User: The target is thioredoxin from Candidatus Legionella polyplacis.

Target sequence: MYIKTLDDKNFDNELMNSNGFFLIDFWADWCNPCMALLPILEELSVEYKGVILFGKINVDINLDIPKRYNVMSIPTLILFKDGVLVDRKIGSVSKLDILNFIDLNR

Starting binder sequence: DEFEKLLEEFYKAFKKHALKYTGNPEKADEMAYRAQLHVESPETMFEAAVKVLKKGLGIDDEEARKIAEEIMKDFKERLKKNQ

Structure prediction before any mutation:
């Protein structure tokens, strides 16, 4: 499993140092669809090791970054390229939906 | 989209009432955002408000439900104005 744990303090530094694609999951423990999504992201983090960086940020204890990116509901996936937001996916999604999301932006 | 518009009006209604009870704009905004994030559908708005009010104000369920009723009245009134 190669998912970075992000928070309000480290987000900008981790994004700045990512160099390439960085897929970030906005989640919370009480969010059942978020918990269903996590194992799918763990699989993908292994499959895309060295190609796409994966991160997650808990919105229950981190509010600044979620507000900055206008996250209104969870789960939300945001894809960055070289530190710039390129797309987002809102709500429960399948592994195939995530693969297509990644492929369309590569 | 329509759900995001509902969330925005819920956030505004919640924040207004949270400010009344906290007297703190930053705390009221934080509580409103947390309540917004807990909403899964329009049907869950009341319980999302109750959950956040209990924790944010340190009050019991009965008190939280009374305040949530005020919030939902305001929310519904805001929706009528947008027709």
């Amino acid at each position: 499993m190669y998912i970075k744990t992000l928070d309000d303090k480290n987000f900008d530094n981790e994004l700045m140092n990512s160099n390439g694609f960085f897929l970030i999951d906005f989640w919370a423990d009480w969010c059942n669809p978020c918990m269903a999504l996590l194992p799918i992201l763990e699989e993908l983090s292994v499959e895309y090791k060295g190609v796409i960086l994966f991160g997650k940020i808990n919105v229950d204890i981190n509010l600044d970054i979620p507000k900055r990116y206008n996250v209104m509901s969870i789960p939300t996936l945001i894809l960055f390229k070289d530190g710039v937001l390129v797309d987002r996916k809102i709500g429960s999604v399948s592994k195939l939906d995530i693969l297509n999301f990644i492929d369309l932006n590569r | 989209d329509e759900f995001e518009k509902l969330l925005e009006e819920f956030y505004k209604a919640f924040k207004k009432h949270a400010l009344k009870y906290t007297g703190n704009p930053e705390k009221a905004d934080e509580m409103a955002y947390r309540a917004q994030l807990h909403v899964e559908s329009p049907e869950t708005m009341f319980e999302a408000a109750v959950k956040v009010l209990k924790k944010g104000l340190g009050i019991d369920d009965e008190e939280a439900r009374k305040i949530a009723e005020e919030i939902m009245k305001d929310f519904k009134e805001r929706l009528k104005k947008n027709q």

Reply: Every structure and every effect on binding described here is a computational prediction, not a measurement.

User: What does the binder mutation Leu37Phe do in the first round?

Reply: It is predicted to impair binding severely. Leu37, on the binder's second helix, rests against the target's Val59 and Met72. Phenylalanine keeps those partners and also reaches the target's Trp30, Val71, Ser73 and Ile74, but the binder's Glu4 loses its contact with Met72. The rigid ring may be too bulky for this nonpolar spot and shift the binder. Leu37 stays.

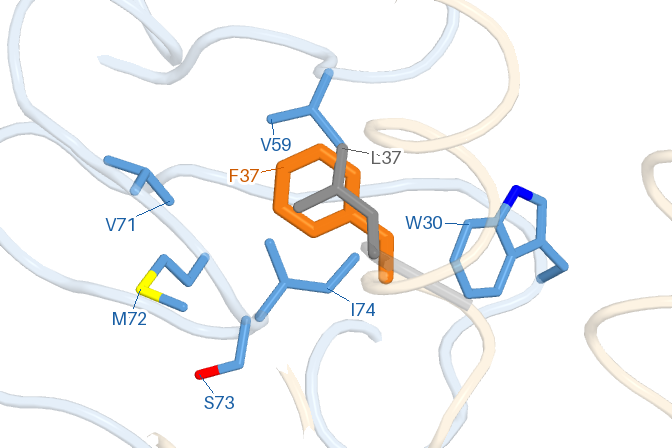
Leu37Phe, with the old side chain in gray, the new one in orange, and the target's Trp30, Val59 and Val71 to Ile74 in blue. Only one of the repeated predictions is pictured each time, with dashes for its possible hydrogen bonds; a bond that most other predictions lack is treated as absent in the text.

User: How about Tyr33Phe + Arg34His + Leu37Ala?

Reply: The modelled interaction gets much weaker, and the binder has no reliable placement. In the starting design, Tyr33 on the second helix lies against the target's Leu63, Pro66, Lys67 and Val71 and hydrogen-bonds to the backbone of Pro66 and Val71. Its neighbor Arg34 forms a salt bridge with the target's Asp60. The mutations remove the tyrosine hydroxyl, the arginine's dependable charge and most of the leucine side chain. Any of these losses could matter, and the set is dropped.

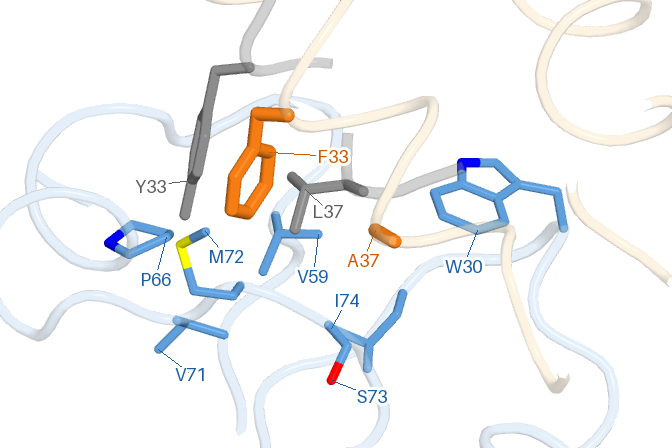
Tyr33Phe and Leu37Ala, shown with target residues including Val59, Pro66, Val71 and Met72.

User: And Asp29Glu?

Reply: This is predicted to be neutral. Asp29, on the binder's second helix, makes a salt bridge with the target's Lys67, and glutamate does the same. The flexible lysine can probably meet a carboxylate at either length. With nothing gained, Asp29 remains.

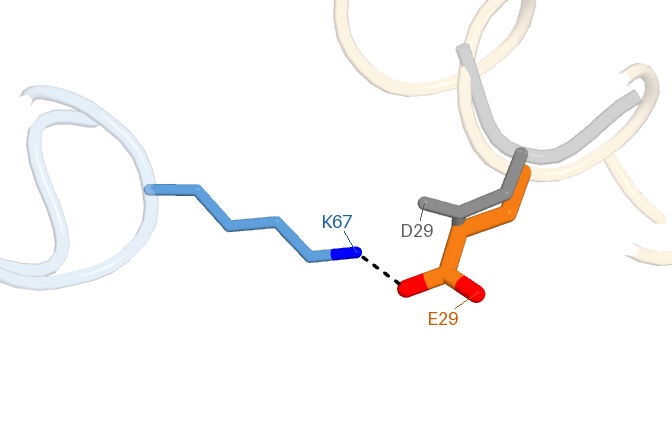
Asp29Glu beside the target's Lys67.

User: What happens with Leu7Val?

Reply: The prediction is strongly deleterious. Leu7 extends from the binder's first helix to the target's Met72. Valine makes no lasting contact with the target, and the binder's Glu4 also comes away from Met72. Valine is nonpolar too, but seems too short to hold this helix against the methionine, so leucine is retained.

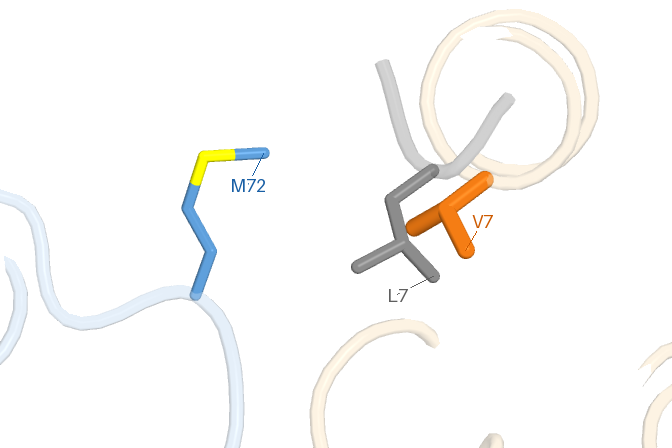
Leu7Val with the target's Met72.

User: What is the outcome for Leu37Tyr?

Reply: Binding is predicted to be greatly impaired. Where leucine sits against the target's Val59 and Met72, tyrosine leaves the complex without a dependable arrangement, so its contacts cannot be read. Together with the phenylalanine result, this suggests that an aromatic ring fits poorly here. The mutation is discarded.

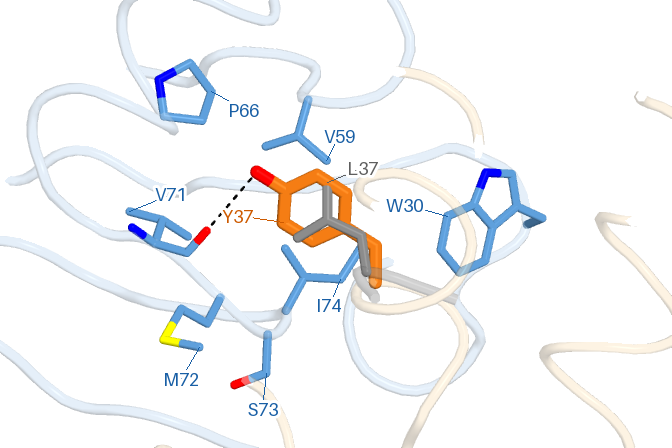
Leu37Tyr amid target residues including Trp30, Val59, Val71 and Met72.

User: The next round is Glu4Asp + Leu7Ile + Asp29Pro. How does it fare?

Reply: The modelled interaction weakens sharply, and the binder's position becomes uncertain. Glu4 and Leu7, both on the first helix, normally touch the target's Met72, while Asp29 pairs with its Lys67. Aspartate shortens the reach, isoleucine changes the branching, and proline removes a charge and can distort a helix. The round cannot separate these effects, and none of the mutations is kept.

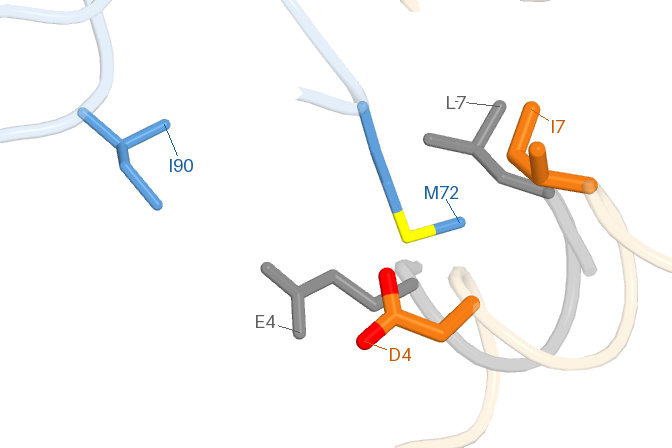
Leu7Ile and Glu4Asp near the target's Met72 and Ile90.

User: What about Arg34Asn?

Reply: A large loss of binding is predicted. The binder's Arg34 forms a salt bridge with the target's Asp60, hydrogen-bonds to that residue's backbone and leans on the target's Leu63. Asparagine, short and uncharged, only grazes Asp60. This single mutation suggests that arginine's reach and positive charge make it an anchor, and Arg34 stays.

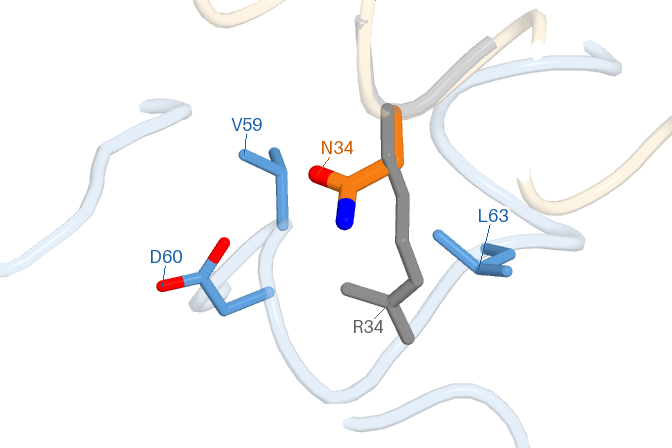
Arg34Asn with the target's Val59, Asp60 and Leu63.

User: And Leu7Phe + Glu30Val + Leu37Asn?

Reply: Together they are predicted to be highly deleterious, with no trustworthy binding position. The binder's Leu7 and Leu37 both meet the target's Met72, and Glu30, on the second helix, lies against the target's Leu63. Placing a polar asparagine on a nonpolar patch is a plausible cost, but the larger ring at 7 or the shorter side chain at 30 could also contribute. The starting binder is still the best design so far.

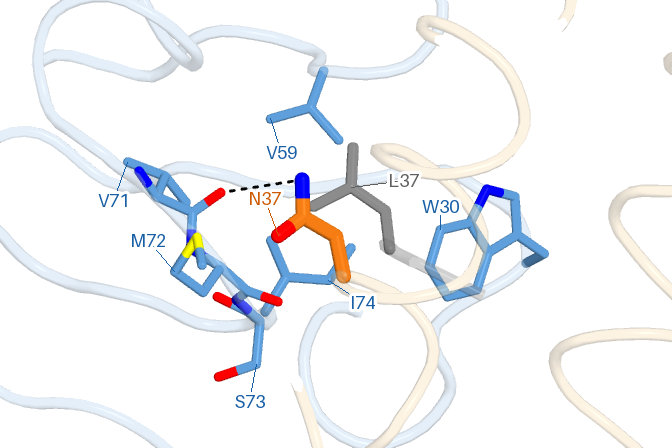
Leu37Asn with target residues including Val59, Val71 and Met72.

User: What does Glu4Arg do?

Reply: The modelled interaction is essentially unchanged. Arginine lies against the target's Met72 just as the binder's Glu4 does. Since reversing the charge makes little difference, the contact probably relies on the carbon stretch both side chains share. Glu4 is left in place.

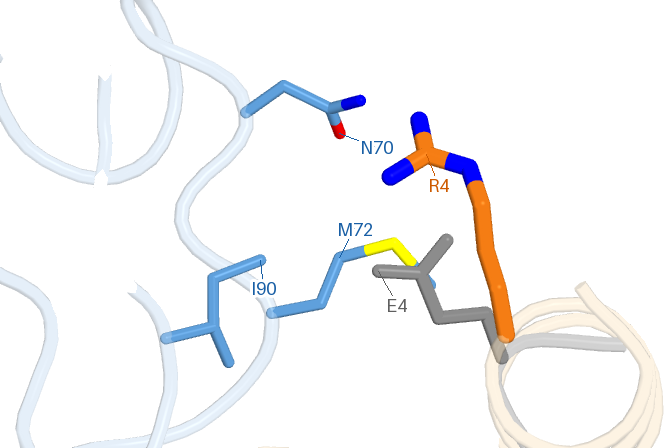
Glu4Arg near the target's Asn70, Met72 and Ile90.

User: How does His38Ile turn out?

Reply: It is predicted to impair binding heavily. His38, on the binder's second helix, rests on the target's Trp30. Isoleucine keeps that contact and adds the target's Ile74. Elsewhere, the binder's Gln36 gains a hydrogen bond to the backbone of Met72 and its Leu37 reaches Val71 and Ser73, while its Arg34 leaves Leu63. The helix may sit differently, but these mostly added contacts do not explain so large a loss. Histidine is retained.

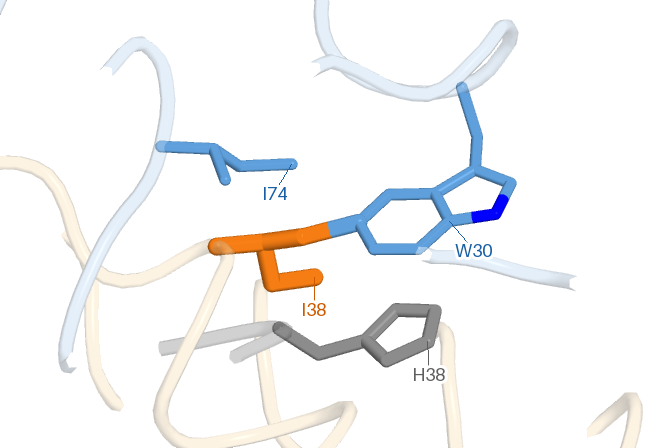
His38Ile with the target's Trp30 and Ile74.

User: What about Glu8Ile?

Reply: This mutation is predicted to improve binding. Position 8, on the binder's first helix, only brushes the target's Met72 with either side chain, but the binder's Leu37 now also contacts the target's Val71. Replacing a charge with a nonpolar group near the methionine may help the binder settle, though the contacts change little. The Ile8 variant becomes the best design so far.

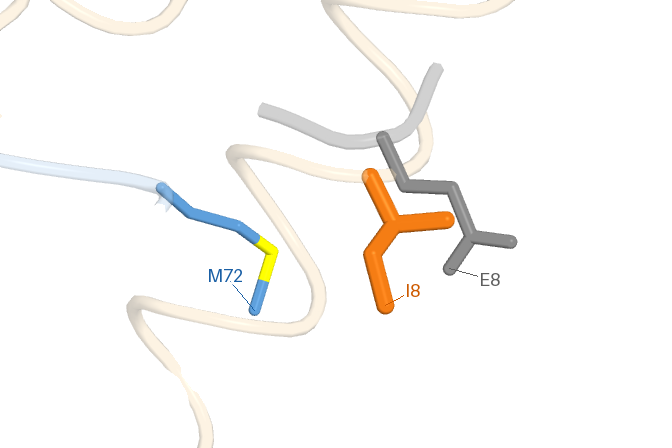
Glu8Ile beside the target's Met72.

User: On that design, what does Asp29Glu + His38Arg + Lys54Glu do?

Reply: The combination is predicted to be neutral. The binder's Glu29 preserves the salt bridge to the target's Lys67, and Arg38 takes over histidine's contact with the target's Trp30. Position 54, on the binder's third helix, has no persistent target contact before or after. The interface is much the same, and the set is not adopted.

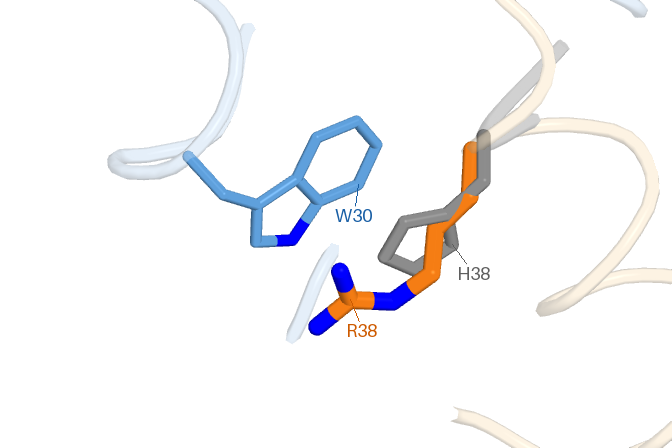
His38Arg with the target's Trp30.

User: And His38Arg by itself?

Reply: Predicted binding again stays about level. Arginine lies on the target's Trp30 as histidine does. Both have flat, polar groups that can sit against an aromatic ring, which may be why they are interchangeable while the branched isoleucine is not. The best design so far keeps His38.

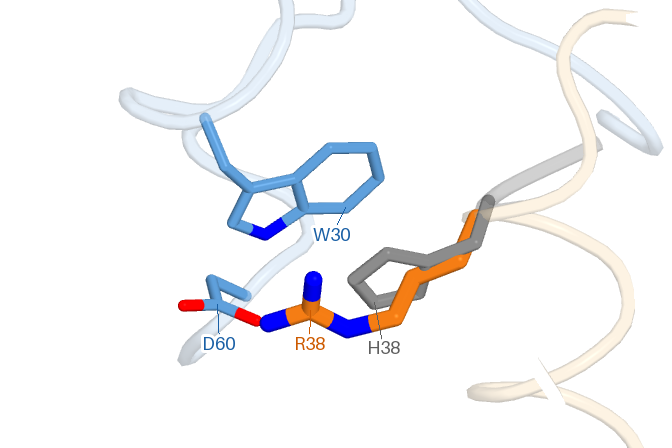
His38Arg near the target's Trp30 and Asp60.

User: What happens with Tyr11Trp?

Reply: The modelled interaction gets weaker. Tyr11, on the binder's first helix, lightly touches the target's Lys67, whereas tryptophan finds no stable target contact. The binder's Tyr33 also loses a hydrogen bond to the backbone of Lys67, so the larger ring may disturb that part of the interface indirectly. Tyr11 stays.

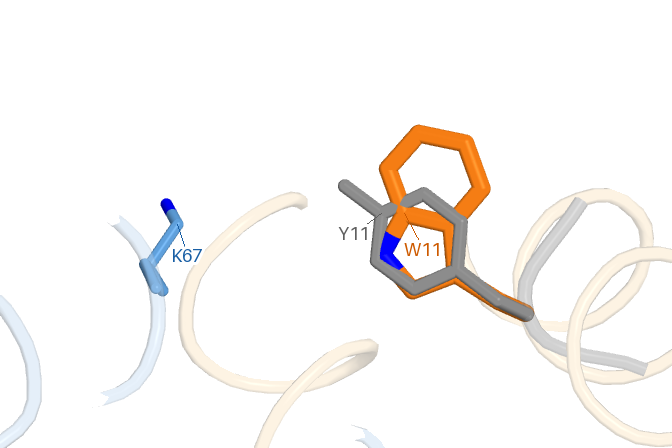
Tyr11Trp with the target's Lys67.

User: How about Glu30Trp?

Reply: It is predicted to be strongly deleterious. The new tryptophan lies against the target's Leu63, as the binder's Glu30 does, but the binder's Leu37 loses its contact with the target's Val71. The ring adds no new partner, and its bulk may nudge the second helix out of place. Glutamate is kept.

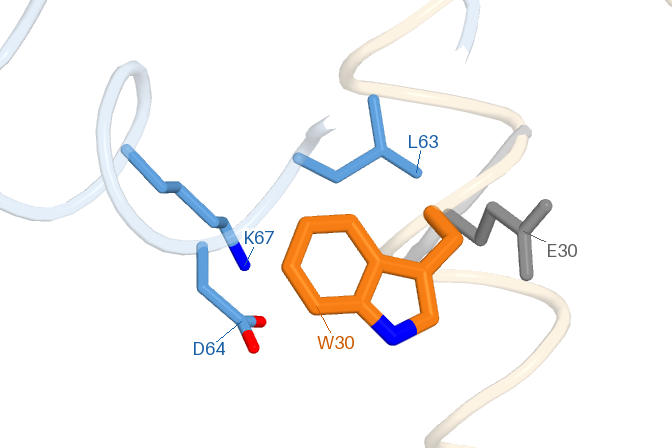
Glu30Trp with the target's Leu63, Asp64 and Lys67.

User: What does His17Ile + His38Arg + Glu40Gln do?

Reply: This set is predicted to be beneficial. Position 17, on the binder's first helix, has no steady contact with the target as either residue, and Arg38 maintains the contact with the target's Trp30. In a binder loop, Glu40 has no regular partner, while Gln40 skims the target's Trp30, Pro33 and Ile74. An uncharged amide may suit that nonpolar surface better, and isoleucine may help the binder's own fold. His38Arg alone is neutral, which points to the other mutations or the combination, without singling one out. All three join Ile8 in the best design so far.

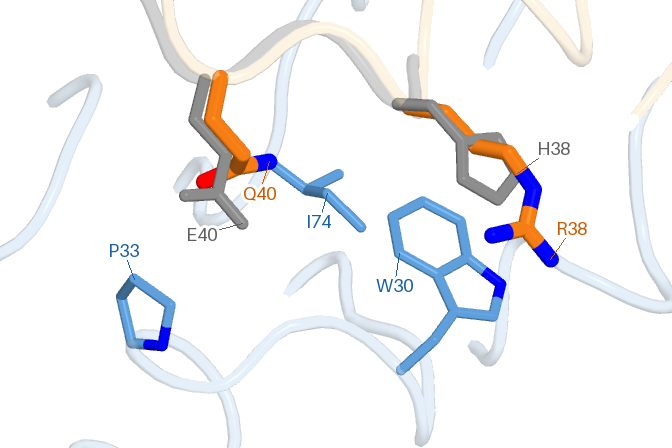
Glu40Gln and His38Arg with the target's Trp30, Pro33 and Ile74.

User: And Glu30Trp on this new background?

Reply: It is predicted to impair binding, though less severely than before. The binder's tryptophan now touches the target's Lys67 as well as Leu63, and the binder's Gln36 gains a hydrogen bond to the backbone of the target's Met72. Those additions do not account for the decline. On both backgrounds the smaller, charged glutamate is preferred, so it stays.

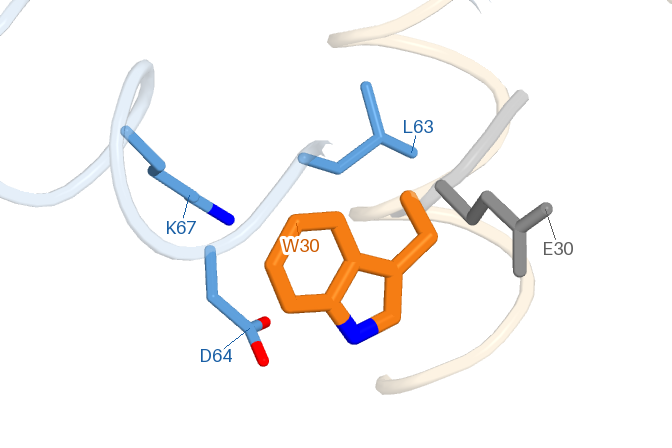
Glu30Trp on the updated binder, near the target's Leu63, Asp64 and Lys67.

User: Which design is best overall?

Reply: It is the one carrying Glu8Ile + His17Ile + His38Arg + Glu40Gln. It is predicted to bind far better than the starting binder, with a confidently modelled interface in which Ile8 now rests against the target's Met72.

Final binder sequence: DEFEKLLIEFYKAFKKIALKYTGNPEKADEMAYRAQLRVQSPETMFEAAVKVLKKGLGIDDEEARKIAEEIMKDFKERLKKNQ

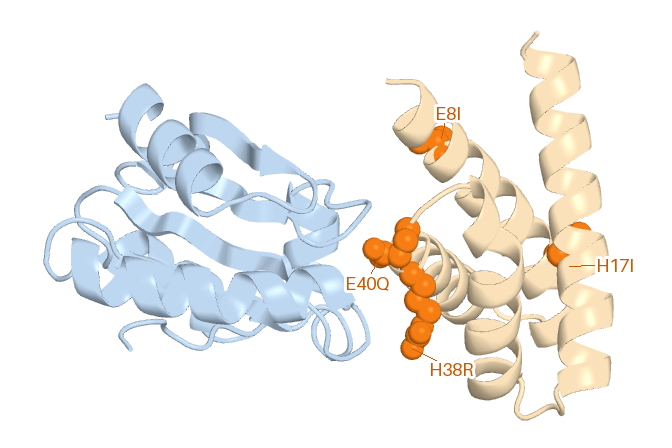
The whole final complex, with the target in pale blue, the binder in pale orange and the side chains that differ from the start as orange spheres.

User: What does this target want from a binder?

Reply: The predictions favor a snug, largely nonpolar cover over the target's Met72, supplied by the binder's positions 4, 7, 8, 36 and 37. Leucine is preferred at 7 and at 37, where it also meets the target's Val59 and Val71. Isoleucine does better than glutamate at 8, while position 4 accepts a long side chain of either charge.

Around that patch, they favor the binder's Arg34 against the target's Asp60, aspartate or glutamate at 29 facing its Lys67, and Glu30 over its Leu63. The binder's Tyr33 lies on the target's Leu63, Pro66 and Lys67 and hydrogen-bonds to the nearby backbone, though it is never mutated alone. Histidine or arginine at 38 suits the target's Trp30. Ile17 and Gln40 are supported only as part of a set.

The predictions disfavor shortening to valine at 7 or asparagine at 34, aromatic rings at 37, tryptophan at 11 or 30, and isoleucine at 38. Several of those mutations add contacts yet weaken the modelled interaction, so fit appears to matter more than touching more of the target.